Variants of a minibinder against SUFU

The target is Suppressor of fused protein (SUFU).

Target sequence: MDEFEQQWQDALEERFGEINEVAEVQAEDHLPTIKIFYFEDLPEEGTLTAVTCGLSNASHPDWKHGKPELIVSLDTSDKSWGFAAGYFASGFFNEKRFSYGDIFQVDDPISEESEMSAYLVFAPSFLNQDEATFELPDRTIHLTGMYPLFASEIDLYDKIGLKEFWHSEGFDMYNSKRAPISG

Starting binder sequence: MLLIIYTASEQVKEDAKEMLREELIRYIKSGADLTDEEIQEYLNTIEDFESSEDGKVYEKKLN

All structures and outcomes here are computed predictions, and none comes from an experiment.

The first variant carries E53N, in a binder loop where Glu53 forms a salt bridge with SUFU Lys96. After E53N, the predicted affinity for the target is about the same. Asn53 finds no lasting partner, which suggests that the salt bridge contributes little, as is common for charge pairs exposed to water. The starting design remains the current lead.

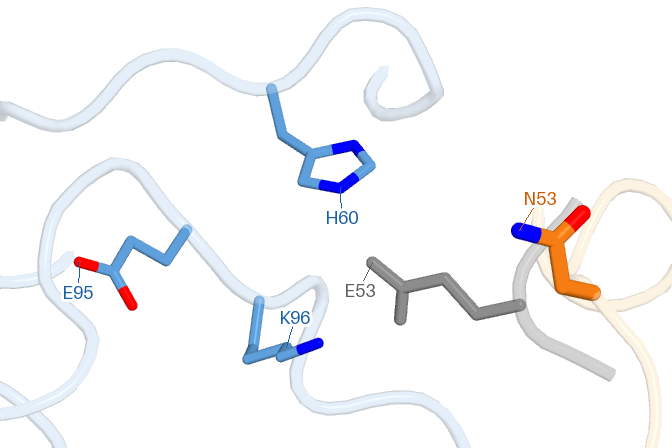
E53N near SUFU His60, Glu95 and Lys96, with the old side chain in gray, the new one in orange and target residues in blue. These views use one predicted model apiece and draw its polar contacts as dashes; a bond that most other predictions lack is treated as absent in the text.

A8T changes the loop after the binder's first strand, where Ala8 rests against SUFU Gly101 and hydrogen-bonds through its backbone to SUFU Asp102. Were the binder to take on A8T, the predicted result would be a loss of binding. Thr8 keeps these contacts and adds a hydrogen bond to the backbone of SUFU Tyr100, so its own contacts do not explain the loss. A branched side chain may fit this loop poorly. Ala8 stays.

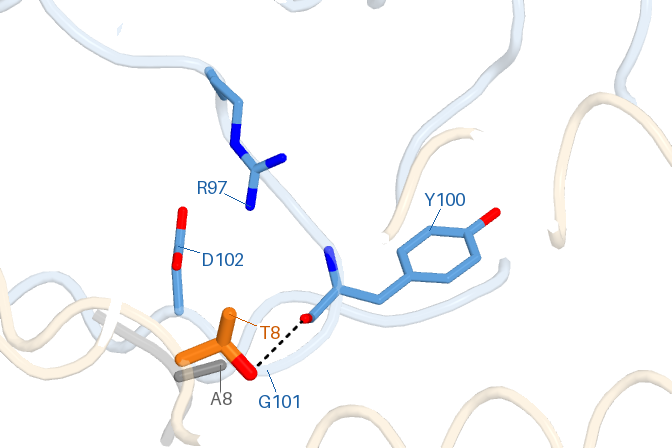
A8T with SUFU Arg97, Tyr100, Gly101 and Asp102.

L20Q falls in the binder's first helix, where Leu20 touches the rings of SUFU Tyr100 and Phe122. Put simply, L20Q is expected to leave this binder sticking to the target much as before. Gln20 still meets Tyr100 but loses Phe122, so a fully nonpolar side chain seems unnecessary here. The mutation is not kept.

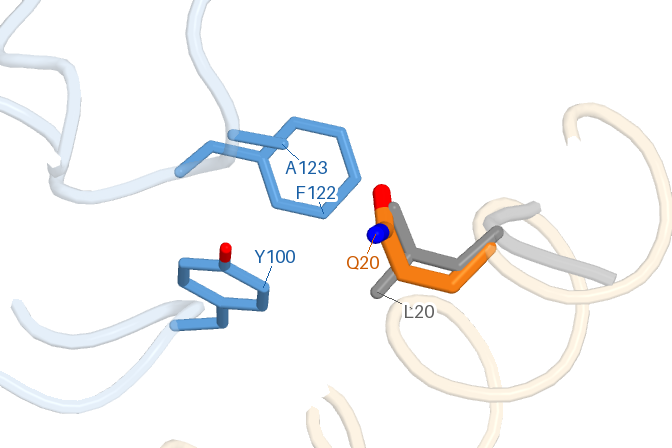
L20Q with SUFU Tyr100, Phe122 and Ala123.

The next variant combines I4H and F49Q. Binder Ile4, in the first strand, pairs backbone to backbone with SUFU Gln105 and also leans against it, while binder Phe49, in the second helix, touches SUFU Tyr100. Relative to the current lead, the pair is predicted to be neutral for binding. His4 keeps the backbone pairing but loses the packing, and Gln49 stays against Tyr100 and hydrogen-bonds to its backbone. Both mutations may be harmless, or their effects may cancel. Neither is carried forward.

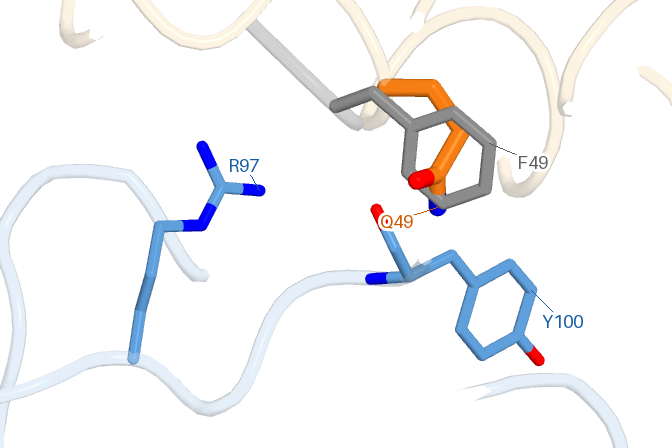
F49Q with SUFU Arg97 and Tyr100.

E50W and Y58W place tryptophans in the binder's second helix and second strand. The backbone of Glu50 hydrogen-bonds to SUFU Arg97, and Tyr58 lies against SUFU Phe92 and Lys96. In this binder, the two mutations reduce predicted binding. Trp50 keeps the backbone bond and reaches SUFU Tyr100, while Trp58 keeps Lys96 but loses Phe92. Either bulky ring could be hard to accommodate, and the variant does not separate them. Both are dropped.

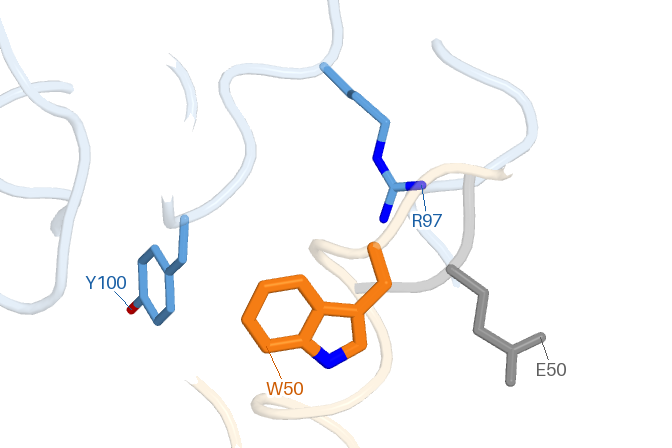
E50W with SUFU Arg97 and Tyr100.

V12Y alters the binder's first helix, where Val12 sits among SUFU Gly101, Tyr157 and Leu162. After V12Y, the computed affinity is far lower. Tyr12 retains Tyr157 and hydrogen-bonds to SUFU Asp158, but it loses Gly101 and Leu162. The ring is probably too large for the recess that valine fills, and a polar bond nearby appears to be poor compensation. Val12 stays.

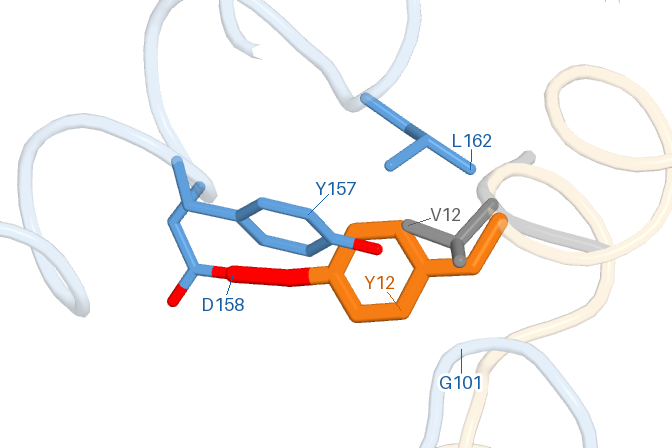
V12Y with SUFU Gly101, Tyr157, Asp158 and Leu162.

I5L and E41I come together. Binder Ile5, in the first strand, touches SUFU Phe92, Lys96 and Phe104, while binder Glu41, in the second helix, has no stable contact with the target. Were the binder to take on both, the modelled result would be an improvement in binding. Leu5 keeps the same neighbors and adds SUFU Asp102, and Ile41 settles against SUFU Gln129, Asp130 and Thr133. The gain could come from new packing and less negative charge beside Asp130, from a better fit on the strand, or from both. This variant becomes the current lead.

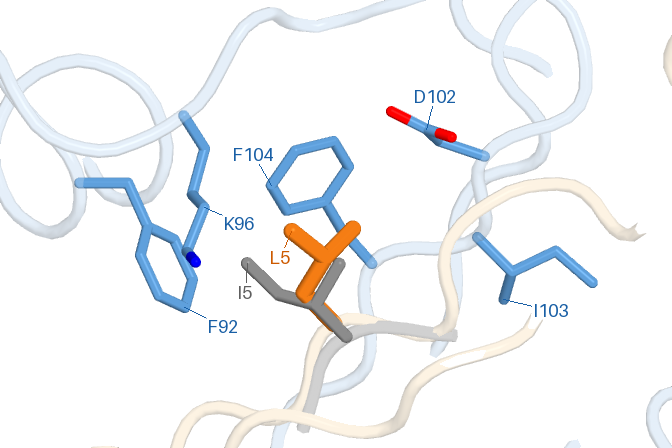
I5L with SUFU Phe92, Lys96, Asp102, Ile103 and Phe104.

E47R reverses a charge in the binder's second helix, where Glu47 hydrogen-bonds to SUFU His65. Put simply, the binder with E47R is predicted to hold the target about as tightly as before. Arg47 makes no persistent contact, but binder Asp48 picks up a hydrogen bond to His65, which may make up the difference. The current lead is unchanged.

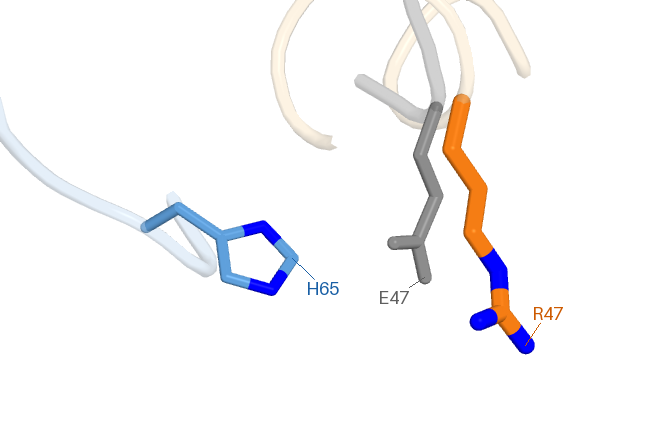
E47R with SUFU His65.

Y6R lies in the binder's first strand. Tyr6 pairs with the backbone of SUFU Ile103, hydrogen-bonds to SUFU Gln105, and rests against both of them and SUFU Ile154. Relative to the current lead, Y6R is likely neutral for predicted binding. Arg6 preserves the hydrogen bonds and the Ile154 contact, so a long side chain with a polar tip apparently can stand in for the ring. Tyr6 is retained.

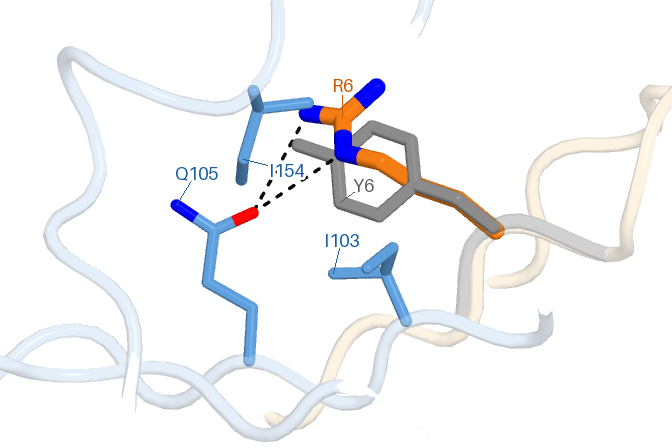
Y6R with SUFU Ile103, Gln105 and Ile154.

L62I sits at the end of the binder's second strand, where Leu62 contacts SUFU Glu28 and Tyr87. In this binder, L62I does not appreciably alter modelled binding. Ile62 keeps Glu28 and trades Tyr87 for SUFU Ala27, suggesting that this edge of the site accepts either shape. The mutation is not adopted.

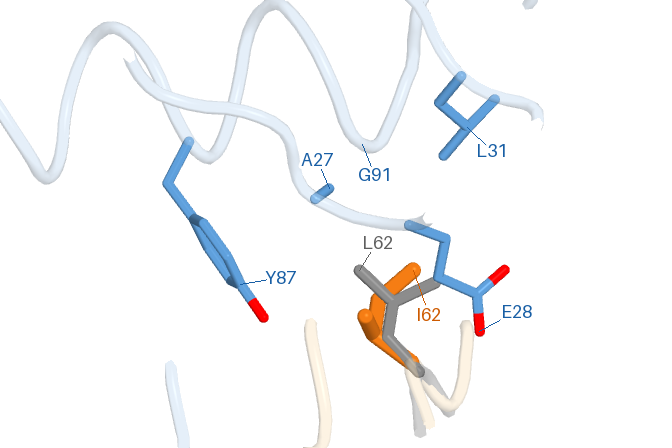
L62I with SUFU Ala27, Glu28, Leu31, Tyr87 and Gly91.

N63D changes the binder's C-terminal residue, Asn63, whose backbone and side chain both hydrogen-bond to SUFU Glu28. After N63D, the expected affinity is about the same. Asp63 keeps only the backbone bond. A chain end can probably turn its acidic group away from the glutamate at little cost. The current lead keeps Asn63.

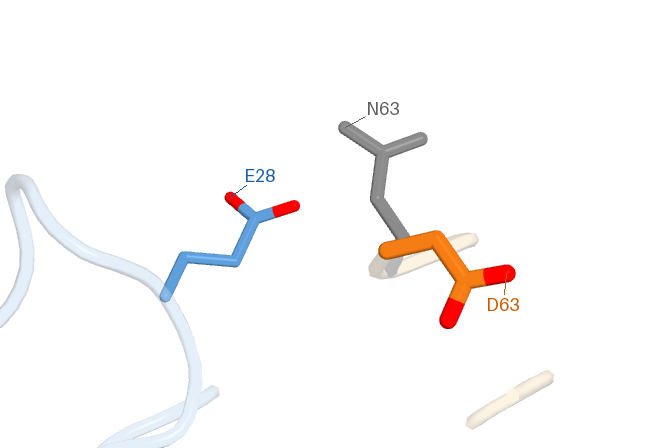
N63D with SUFU Glu28.

Y42I is in the binder's second helix, where Tyr42 lies against SUFU Gln129 and hydrogen-bonds to its backbone. Were the binder to take on Y42I, the computed result would be essentially no change in binding. Ile42 gives up the hydrogen bond but touches SUFU Gln129 and Asp130. In the first helix, binder Leu20 and Glu23 gain contacts, while binder Asp15 loses its bonds to the backbone of SUFU Leu162 and Lys163. These shifts may balance, and Tyr42 stays.

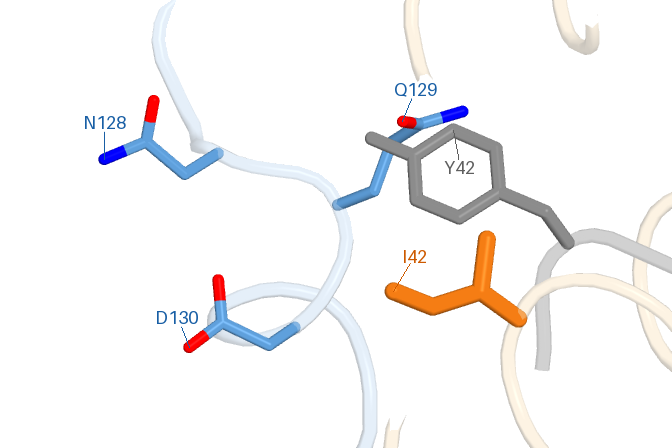
Y42I with SUFU Asn128, Gln129 and Asp130.

Y6E is paired with L20P. In the current lead, the strand residue Tyr6 contacts SUFU Ile103, Gln105 and Ile154, and the helix residue Leu20 touches SUFU Tyr100 and Gln129. Put simply, the pair is predicted to make this binder stick far less tightly. The variant cannot be placed reliably on the target, so its contacts are unknown. Proline lacks the backbone amide hydrogen that a helix relies on and may disrupt the fold, though glutamate could also be a poor partner for the target's isoleucines. Neither mutation is tested alone, and both are discarded.

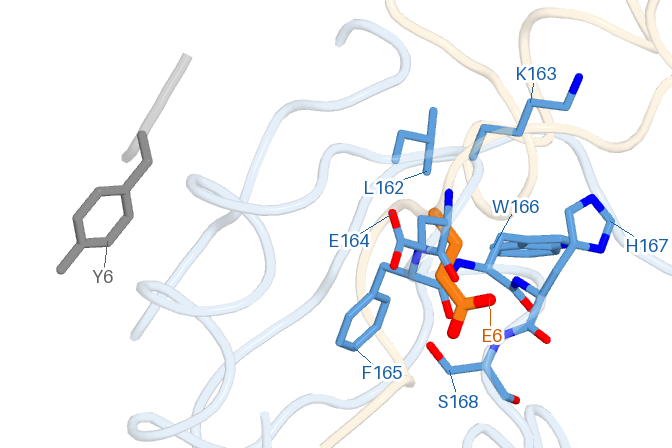
Y6E, with the variant laid onto the earlier design's pose, shown with SUFU Leu162, Lys163, Glu164, Phe165, Trp166, His167 and Ser168.

Another variant joins Y6R with Y27L. Binder Tyr6 has the strand contacts just described, and binder Tyr27, in the first helix, touches and hydrogen-bonds to SUFU Asn128. Relative to the current lead, the combination is expected to be neutral for binding. Arg6 again keeps the strand pairing, and Leu27 meets Asn128 without a hydrogen bond. Since Y6R alone is also neutral, that bond probably matters little. Neither mutation is kept.

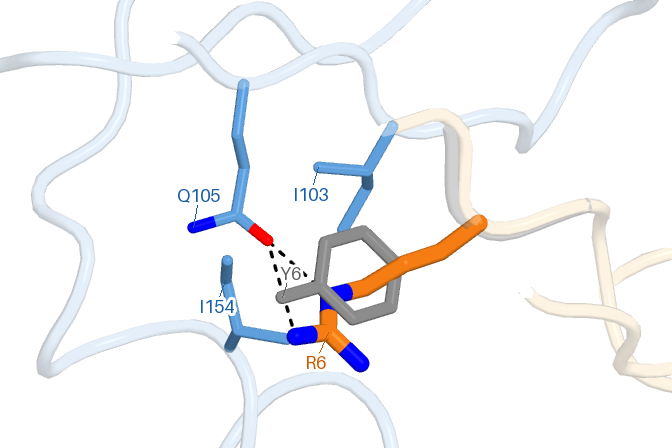
Y6R in the double variant, with SUFU Ile103, Gln105 and Ile154.

E50T and N63S introduce small hydroxyl side chains. In the current lead, Glu50 of the second helix has no regular partner on the target, and the terminal Asn63 hydrogen-bonds to SUFU Glu28. In this binder, the two mutations leave predicted binding about where it was. Thr50 reaches SUFU Tyr100, and Ser63 reproduces the bonds to Glu28. Serine seems an adequate substitute, and the added contact brings no evident gain. The current lead stands.

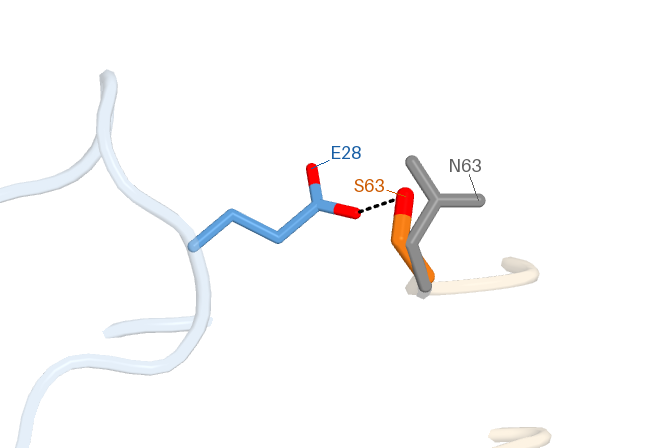
N63S with SUFU Glu28.

F49I replaces the ring of Phe49, which lies in the binder's second helix against SUFU Tyr100. After F49I, the predicted affinity is higher. Ile49 touches the same tyrosine, while elsewhere binder Gln11 gains contact with SUFU Gly161 and binder Tyr27 with SUFU Asp130. The contacts do not clearly explain the gain. A compact nonpolar side chain may let the helices seat better, which is compatible with the neutral result for polar Gln49, although that came with I4H. F49I joins the current lead.

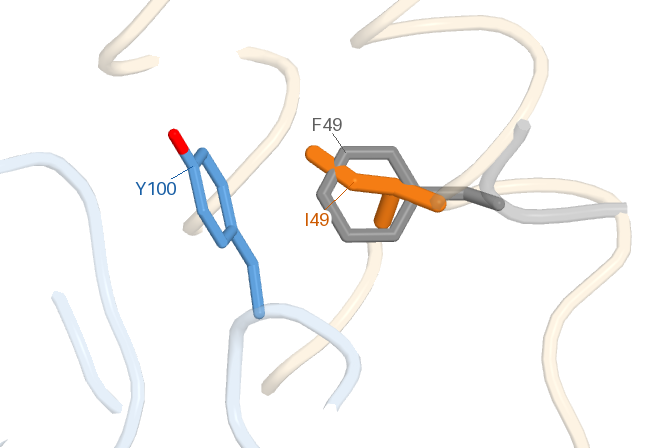
F49I with SUFU Tyr100.

V12F returns to the binder's first helix, where Val12 still nestles among SUFU Gly101, Tyr157 and Leu162. Were the binder to take on V12F, the expected result would be a loss of binding. Phe12 keeps those neighbors and adds SUFU Tyr100, Leu120 and Phe122. However, binder Ala8 loses its bond to SUFU Asp102, and binder Gln11 loses SUFU Ile160 and Gly161. As with tyrosine, size is the likely problem: the ring touches more of the target but seems to push nearby binder residues out of place. Val12 stays.

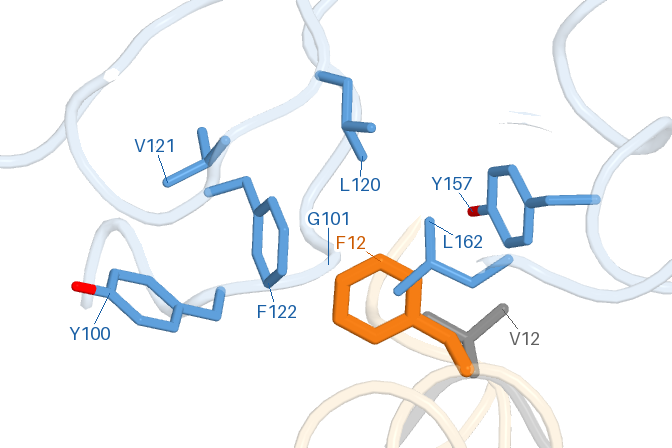
V12F with SUFU Tyr100, Gly101, Leu120, Val121, Phe122, Tyr157 and Leu162.

L20I and D48N change one residue in each binder helix. Leu20 contacts SUFU Tyr100 and Gln129, while Asp48 touches and hydrogen-bonds to SUFU His65 and bonds through its backbone to SUFU Arg97. Put simply, the pair leaves the modelled binder sticking much as before. Ile20 keeps the same partners, and Asn48 retains Arg97 but loses His65. That contact may be dispensable, or offset by new bonds from binder Glu23 and Tyr42 to SUFU Gln129 and Asp130. Neither mutation is carried forward.

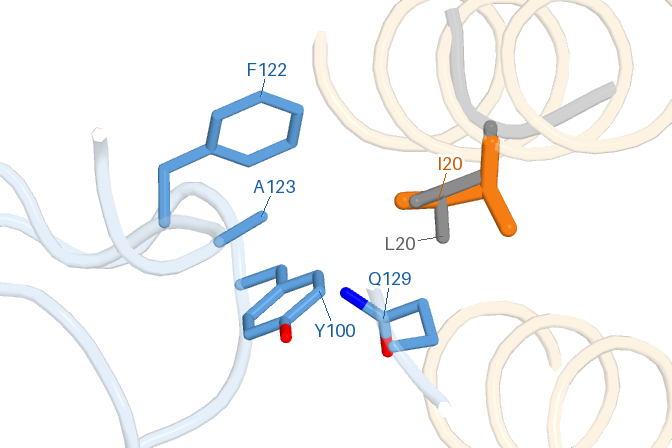
L20I with SUFU Tyr100, Phe122, Ala123 and Gln129.

The best design overall carries I5L, E41I and F49I. It is predicted to bind far better than the start, and its interface is modelled with confidence.

Final binder sequence: MLLILYTASEQVKEDAKEMLREELIRYIKSGADLTDEEIQIYLNTIEDIESSEDGKVYEKKLN

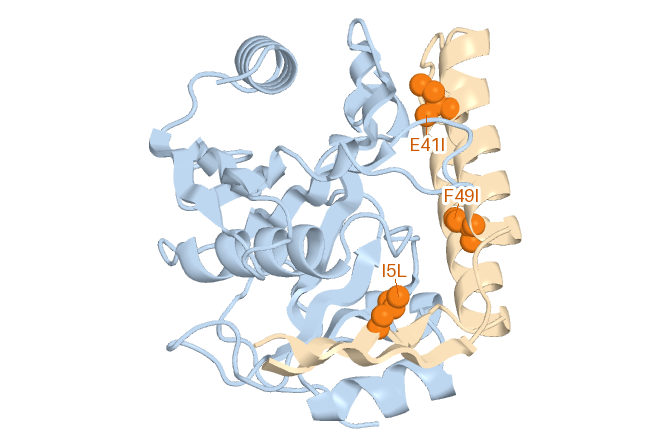
The whole final complex, with SUFU in pale blue, the binder in pale orange and the side chains that differ from the start as orange spheres.

The predictions favor a binder whose first strand pairs, through the backbones of residues 2, 4 and 6, with SUFU Asp107, Gln105 and Ile103. Along that strand, nonpolar Leu3 and Leu5 cover the target's aromatic patch of Tyr87, Phe88, Phe92 and Phe104, and position 6 accepts tyrosine or arginine. In the binder's first helix, Met19 lies against SUFU Phe122, Leu162 and Trp166, while binder Asp15, Glu18 and Glu22 surround SUFU Lys163. These helix residues and Leu3 are never varied, so their importance is inferred from the structure alone.

Among the binder positions tested, the predictions favor compact nonpolar side chains: alanine at 8, valine at 12, isoleucine at 49 against SUFU Tyr100, and leucine at 5 together with isoleucine at 41, the latter beside SUFU Gln129, Asp130 and Thr133. The mutations tried at binder positions 27, 42, 47, 48, 53, 62 and 63 make little predicted difference, and position 20 tolerates glutamine or isoleucine. The predictions argue against an aromatic ring at 12, threonine at 8, tryptophans at 50 and 58 together, and glutamate at 6 combined with a helix proline at 20. On this surface, a side chain that fits without disturbing its neighbors appears to be worth more than one that simply reaches more of the target.